The target was a transcriptional regulator from Flavobacteriales.

Target sequence (possibly one domain of the protein): MKRSIEIDEKIFQDAVKFYGIIFNIPLLASKIYAYLLFDYERGGITFDEFVDVFSVSKSSVSTSISLLLNAQLIIDHSKMDERKRYFFINDEYKKIRFEKIVQKMQDELKLIDDLNNFKKVEDIEYNTKMEAYKALLNKNIINIQESLNKL

Starting minibinder sequence: SEFKRGLERDLDKLLAKYPEVKDHPKANKLIKALFAALGAGSSDEAMLKALDADGQLFDIKFKTKDKIIKEAIREAQTIANAGSSILAYAKLNQ

Here is the predicted structure of the unmutated complex.
């Protein structure tokens, strides 16, 4: 069986390139991810469909799927009374992605505080810009956390 | 490395099968760039180059009326997809 879903070739190409770069994942894994984006009805795509669509070995698909699952970019489950695994975009990944961004900003604020406790800088302009940067980080942390509570 | 040499052999076979590719300089350059990027490994730069070359080949394949060039690109991309799975294995072990 070929495609079980409708795709737009240009959007597919754009998604492969964009998400391959953003997620730093290899070519086949990027194509599997991009293909799943077109599963609007969330019917799920089987392992064998990836093999057919991309004309690659089962081992190639298996390795790429494992990478995507490990990165939490996709999920899998079985439908009721079916033995086949179906694969889906992980809708929770948006939350995971921004939770990591918040953690990095919190880590940077801690490091800035540690540096300031080690030695004080007396330059007024430097200190004003540093406090503005800390305020930027704090404002973004709060805004992101409020938005994540709605996901 | 044996992976890189295997890709070079696959490229040589592909270009021998489709000699018409040399008469399409852009497709020829991009197919070679794709295989070179895959052979360079799993670094961020190498993977970005592979994604870029593949995307440009996809665009040529979509727009071209030359059935031989279209099929040559399709076969190149199939080989590249299979080869990229080795890079996925490498990243899983990082």
């Amino acid at each position: 069986m070929k495609r079980s879903i409708e795709i737009d070739e240009k959007i597919f190409q754009d998604a492969v390139k964009f998400y391959g770069i953003i997620f730093n994942i290899p070519l086949l894994a990027s194509k599997i991810y991009a293909y799943l984006l077109f599963d609007y009805e969330r019917g799920g795509i089987t392992f064998d469909e990836f093999v057919d669509v991309f004309s690659v070995s089962k081992s190639s698909v298996s390795t790429s799927i494992s990478l995507l699952l490990n990165a939490q970019l996709i999920i899998d489950h079985s439908k009721m009374d079916e033995r086949k695994r179906y694969f889906f975009i992980n809708d929770e990944y948006k939350k995971i992605r921004f939770e990591k961004i918040v953690q990095k900003m919190q880590d940077e604020l801690k490091l800035i505080d540690d540096l300031n406790n080690f030695k004080k800088v007396e330059d007024i302009e430097y200190n004003t810009k540093m406090e503005a940067y800390k305020a930027l980080l704090n404002k973004n942390i709060i805004n992101i956390q409020e938005s994540l509570n709605k996901l | 490395s044996e992976f890189k040499r295997g890709l070079e052999r696959d490229l040589d076979k592909l270009l021998a099968k489709y000699p018409e590719v040399k008469d399409h300089p852009k497709a020829n350059k991009l197919i070679k760039a794709l295989f070179a990027a895959l052979g360079a490994g799993s670094s961020d730069e190498a993977m970005l180059k592979a994604l870029d070359a593949d995307g440009q080949l996809f665009d040529i394949k979509f727009k071209t009326k030359d059935k031989i060039i279209k099929e040559a690109i399709r076969e190149a991309q199939t080989i590249a997809n299979a080869g990229s799975s080795i890079l996925a294995y490498a990243k899983l072990n990082q």

All structures and effects on binding here were computed, and are best read as a prediction model's plausible estimates rather than measurements.

Binder mutant Leu48Ala+Leu51Glu was strongly disfavored by the calculation relative to the starting design, which served as the parent sequence. Both leucines sat on binder helix 4, where Leu48 had rested against target Ile21, and Leu51 against target Gly20, Ile21 and Leu27. The mutant could not be placed reliably on the target. Shortening one side chain and charging the other probably spoiled the cover over this nonpolar patch, though the two effects were not separated.

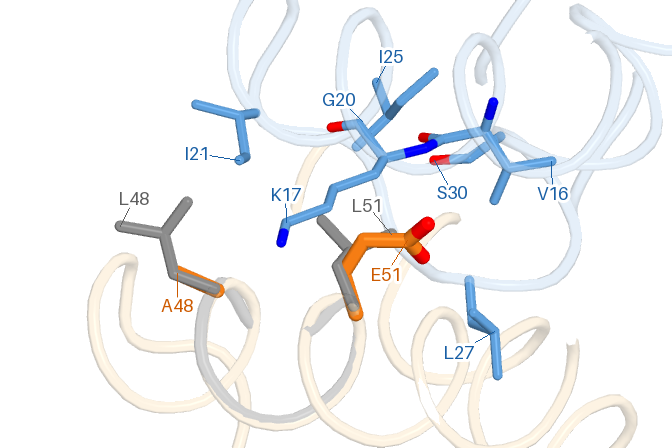
Leu48Ala+Leu51Glu overlaid on the parent pose, with old side chains in gray, new ones in orange and target residues, including Gly20, Ile21 and Leu27, in blue. Each close-up shows one of several predicted models, with close polar atoms joined by dashes; the text follows the consensus of the predictions, so the two can differ.

Met47Thr+Leu48Phe was much less likely to bind than the parent sequence, by the model. On helix 4, Met47 had lain against target Asn24 and Pro26, beside the contact between Leu48 and target Ile21. No dependable arrangement emerged for the mutant. Threonine may have lacked the reach of methionine, or the phenylalanine ring may have been too bulky.

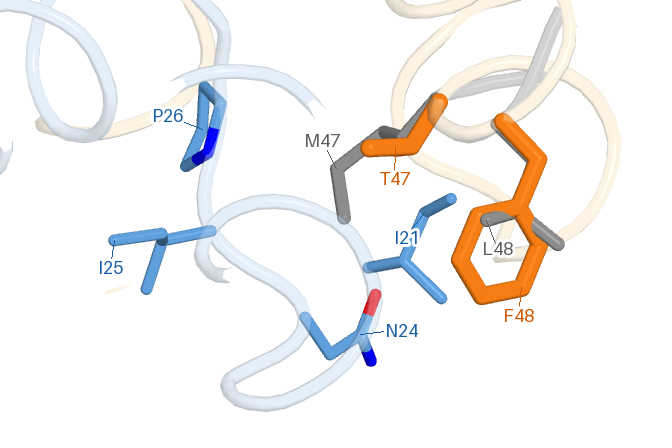
Met47Thr+Leu48Phe overlaid on the parent pose, with target Ile21, Asn24 and Pro26.

With Gln77Tyr+Ser85Arg, computed binding went down sharply. On binder helix 5, Gln77 had only grazed target Lys31, whereas Ser85 had sat against target Ser60 and hydrogen-bonded to it. The mutant's position on the target was uncertain. A long, charged arginine plausibly did not fit where serine had, but the tyrosine could also have contributed.

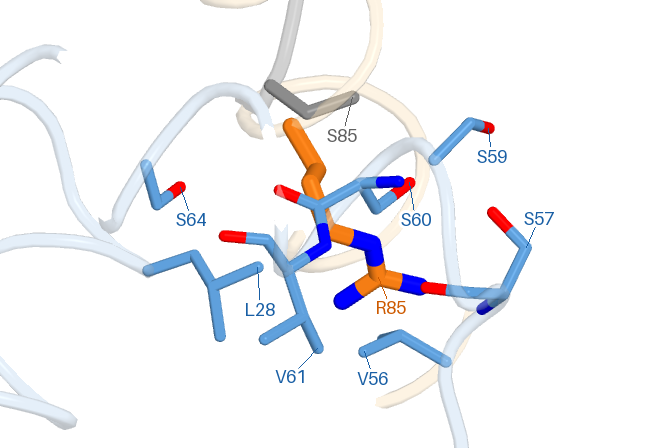
Ser85Arg overlaid on the parent pose, with target Leu28, Ser57, Ser60 and Ser64.

Phe62Tyr+Ala88Gly was predicted to be highly deleterious. Phe62 on helix 4 had made no consistent contact with the target, while Ala88 on helix 5 had touched target Thr63. Glycine removed the contacting methyl group and may have loosened the helix as well. With no trustworthy model of the complex, an effect of the new tyrosine hydroxyl could not be excluded.

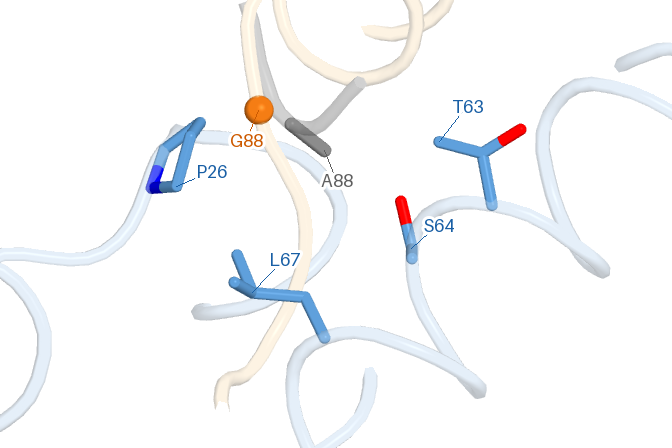
Ala88Gly overlaid on the parent pose, with target Pro26, Thr63, Ser64 and Leu67.

Tyr89Phe was expected to be a far weaker binder. Tyr89 on helix 5 had leaned on target Thr63, and the mutant had no well-defined binding mode. The mutation removed only a hydroxyl group, which had shown no hydrogen bond to the target, so the contacts did not explain so large a loss.

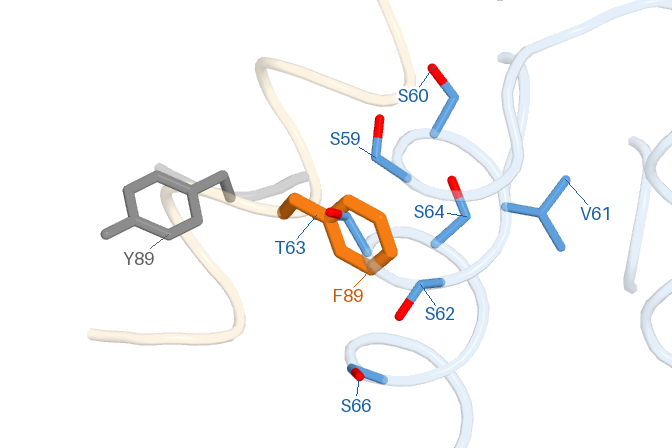
Tyr89Phe overlaid on the parent pose, with target Ser60, Thr63 and Ser66.

Phe58Asp was strongly favored by the calculation and became the parent sequence. Phe58 on helix 4 had lain against target Glu9 and Gln13, polar partners for an aromatic ring. Aspartate instead formed a salt bridge with target Lys31, which was also paired with binder Asp54. The binder shifted on the target: Asp44 gave up its hydrogen bond to target Asn24 and met target Ile21, while Leu48 and Leu51 reached target Lys17. Met47 left target Pro26, and Asn81 lost its hydrogen bond to target Lys31. The gain probably reflected both the charge pairing and the new seating.

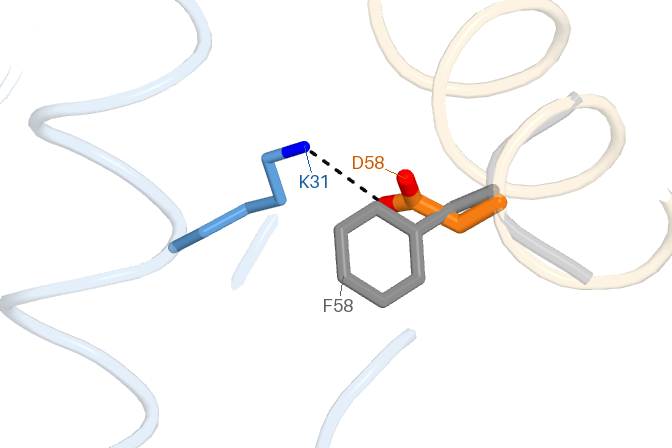
Phe58Asp beside target Lys31, with the previous binder overlaid on the mutant's pose.

Ser84Tyr sent computed binding steeply down from that of the new parent sequence. Ser84 on helix 5 had nestled against target Pro26 and Leu27 and hydrogen-bonded to the backbone of the latter. The model found no convincing placement for the mutant. So close an approach to the target's main chain likely left no room for an aromatic ring.

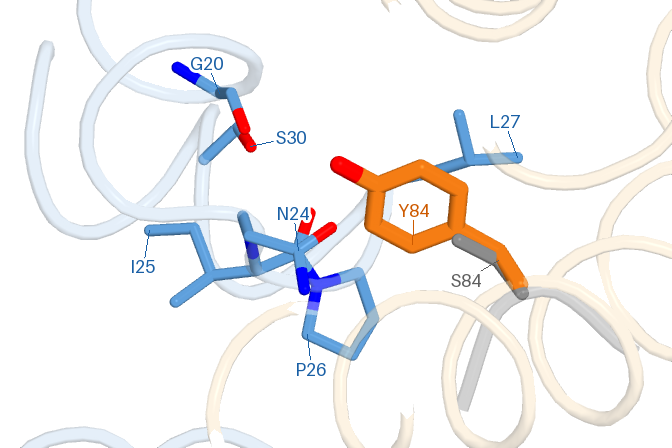
Ser84Tyr overlaid on the parent pose, with target Ile25, Pro26 and Leu27.

By the model, Leu51Pro+Asp54Met was far less likely to bind. Leu51 had covered target Lys17, Gly20 and Leu27, and Asp54 had touched target Leu27 while pairing with target Lys31. No reliable complex was obtained. Proline, lacking a backbone amide hydrogen, may have distorted helix 4, and uncharged methionine could not have kept the salt bridge.

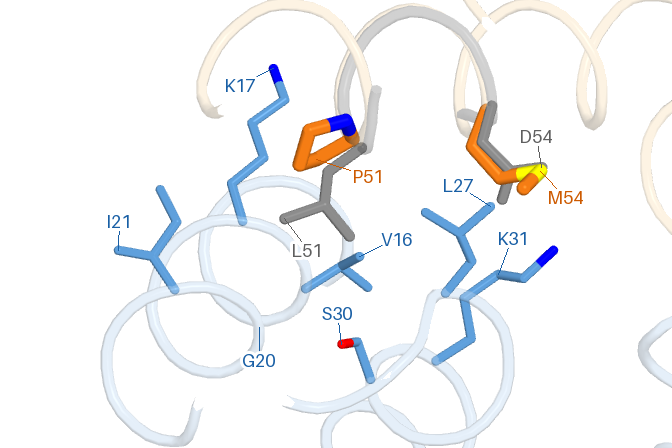
Leu51Pro+Asp54Met overlaid on the parent pose, with target Lys17, Gly20, Leu27 and Lys31.

Leu51Thr+Asp54Glu was heavily disfavored by the calculation. Glu54 kept the salt bridge to target Lys31 and lay against both that lysine and target Leu27. Thr51 touched target Val16 and Lys17 but no longer reached target Gly20 or Leu27, and a new contact between binder Lys61 and target Ser55 did not compensate. Since the charge pair survived, the loss of leucine's nonpolar bulk seemed the likelier cause, although neither mutation was tested alone.

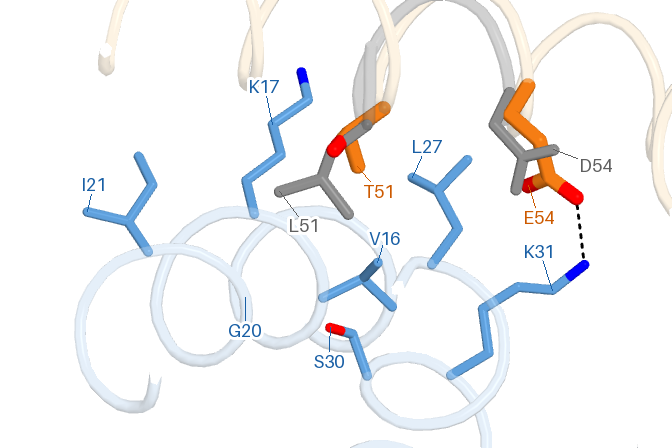
Leu51Thr+Asp54Glu with target Val16, Lys17, Gly20, Leu27 and Lys31.

For Asp44Glu, the expectation was a much weaker binder. Asp44 on helix 4 had rested against target Ile21, and the glutamate mutant could not be positioned with any certainty. The charge was unchanged, which pointed to side-chain length or shape, but that contact alone did not account for the size of the drop.

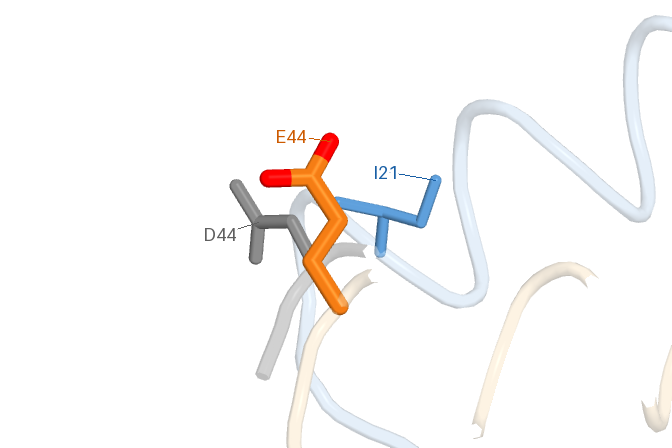
Asp44Glu with target Ile21.

Lys91Ala was predicted to be neutral and was not carried forward. Lys91, near the end of helix 5, had lain against target Asn24, which alanine only brushed. This peripheral contact apparently contributed little, as might be expected of a long, flexible side chain at the rim of an interface.

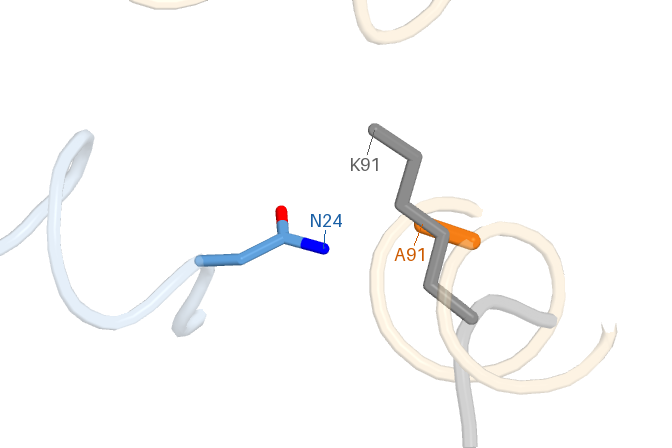
Lys91Ala with target Asn24.

With Thr78Asp+Ser85Val, computed binding went up, and both helix 5 mutations entered the parent sequence. Thr78 had had no lasting partner, whereas Asp78 sat against target Ser57 and hydrogen-bonded to its backbone, its side chain and target Ser60. A carboxylate was a natural acceptor for these amide and hydroxyl groups. Val85 kept the contact that serine had made with target Pro26 and added target Thr63, while binder Asn81 lost a hydrogen bond to the backbone of target Leu27. The polar network, the extra nonpolar contact or both could have produced the gain.

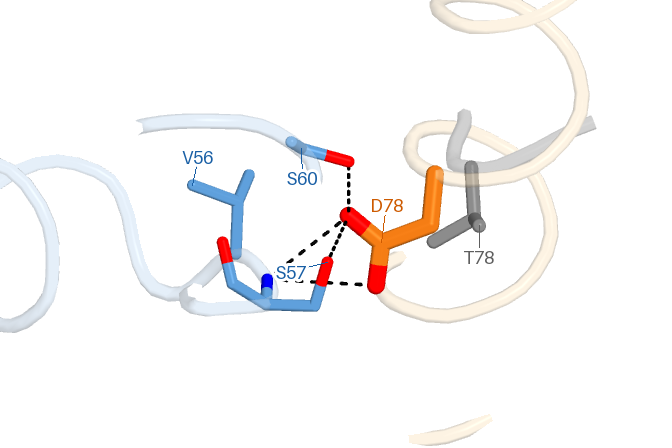
Thr78Asp with target Val56, Ser57 and Ser60.

Gly55Leu was predicted to be beneficial and was added to the parent sequence. Gly55 on helix 4 had scarcely reached target Gln13, but leucine made contact with target Gln13, Val16, Lys17 and Lys31. It probably filled a space lined by the valine and the aliphatic stems of the polar side chains. Replacing glycine may also have steadied the helix.

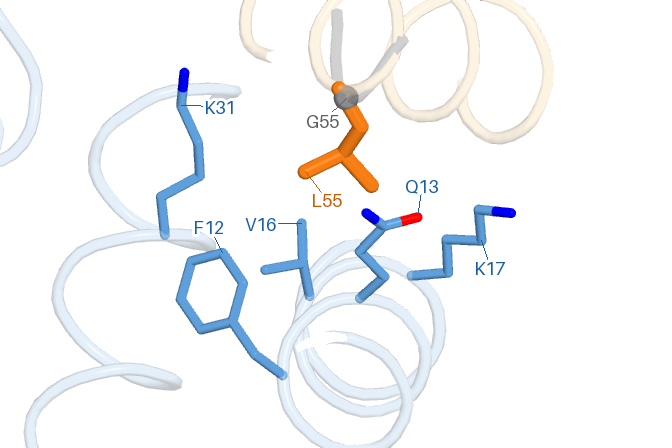
Gly55Leu with target Phe12, Gln13, Val16, Lys17 and Lys31.

Leu48Glu left computed binding about level, and the parent sequence was retained. Leu48 had lain along target Lys17, whereas glutamate touched target Ile21 and formed no salt bridge with the lysine. Binder Met47, which by then had regained its contact with target Pro26, lost it. Tolerance of a charge suggested that position 48 was partly exposed in this pose.

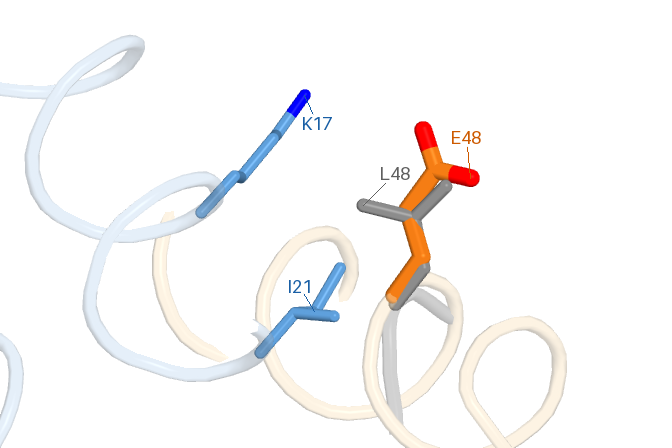
Leu48Glu with target Lys17 and Ile21.

His24Asn+Leu48Glu was neither favored nor disfavored by the calculation and was not adopted. Binder position 24 lay in a loop and made no persistent target contact as either residue. Glu48 again exchanged target Lys17 for Ile21, while binder Met47 moved from target Pro26 to target Asn24. Comparison with Leu48Glu alone suggested that the loop mutation had little effect.

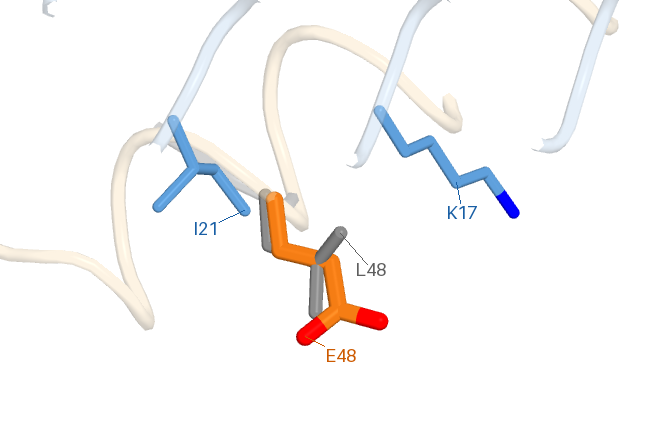
Leu48Glu in the double mutant, with target Lys17 and Ile21.

Asp78Pro+Asn81Leu was predicted to be severely deleterious. On helix 5, Asp78 had hydrogen-bonded to target Ser57 and Ser60, and Asn81 had rested on target Leu28 and bonded to its backbone. The mutant had no credible bound arrangement. Neither new side chain could have supplied those hydrogen bonds, and proline may also have bent the helix, so either mutation could have been responsible.

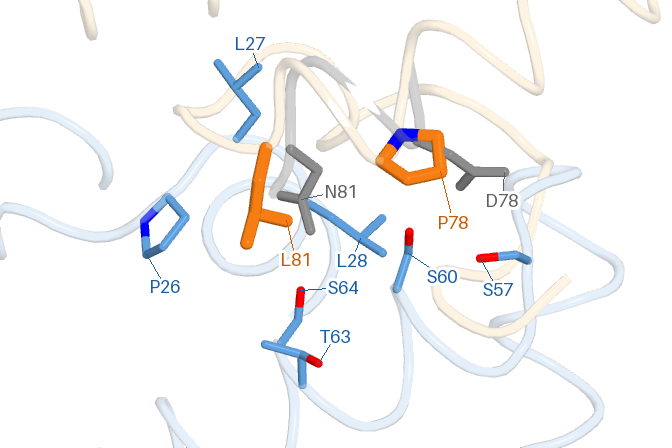
Asp78Pro+Asn81Leu overlaid on the parent pose, with target Leu28, Ser57 and Ser60.

Asp54Leu made the design less likely to bind, by the model, and was not kept. Leucine lay against target Leu27 and Lys31, but the salt bridge from Asp54 to that lysine was gone. Nonpolar contact seemed to be worth less here than the charge pair, even with binder Asp58 nearby.

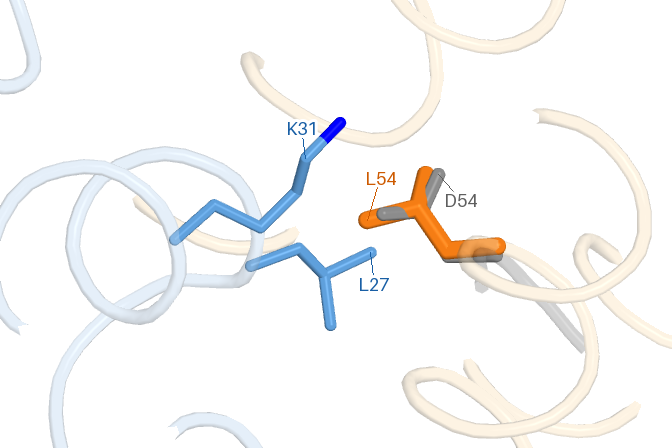
Asp54Leu with target Leu27 and Lys31.

The best design of the series carried Gly55Leu+Phe58Asp+Thr78Asp+Ser85Val. It was expected to be a far stronger binder than the starting design, and its interface was modelled with confidence.

Final minibinder sequence: SEFKRGLERDLDKLLAKYPEVKDHPKANKLIKALFAALGAGSSDEAMLKALDADLQLDDIKFKTKDKIIKEAIREAQDIANAGSVILAYAKLNQ

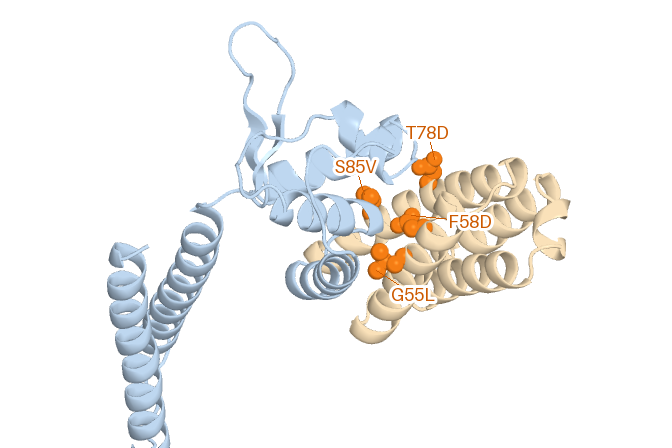
The whole final complex, with the target in pale blue, the binder in pale orange and the side chains of Gly55Leu+Phe58Asp+Thr78Asp+Ser85Val as orange spheres.

On binder helix 4, the predictions favored a nonpolar center flanked by acids. Leu51 and Leu55 together covered target Gln13, Val16, Lys17, Gly20, Ile21 and Leu27, and Met47 extended that surface to target Pro26. Asp52 paired with target Lys17, and Asp54 and Asp58 with target Lys31. Single mutations supported leucine at position 55 and aspartate at 44, 54 and 58, whereas the case for Leu51 rested on double mutants. Binder Lys61 and Phe62, with Arg74 of helix 5, also met the target stretch from Val53 to Val56, but were not tested individually.

On helix 5, the predictions favored compact side chains, several able to hydrogen-bond to the target's backbone: Asp78 at target Ser57, Asn81 at target Leu28 and Ser84 at target Leu27. The small nonpolar Val85 and Ala88 lay against target Pro26. Binder positions 24, 48 and 91 tolerated asparagine, glutamate and alanine, respectively. The calculations argued against a bulky ring at 84, loss of the charge at 54, and even the conservative Asp44Glu and, in the starting pose, Tyr89Phe. On the less direct evidence of double mutants, they also disfavored polar residues at 51, arginine at 85, and introducing proline or glycine into the contacting helices.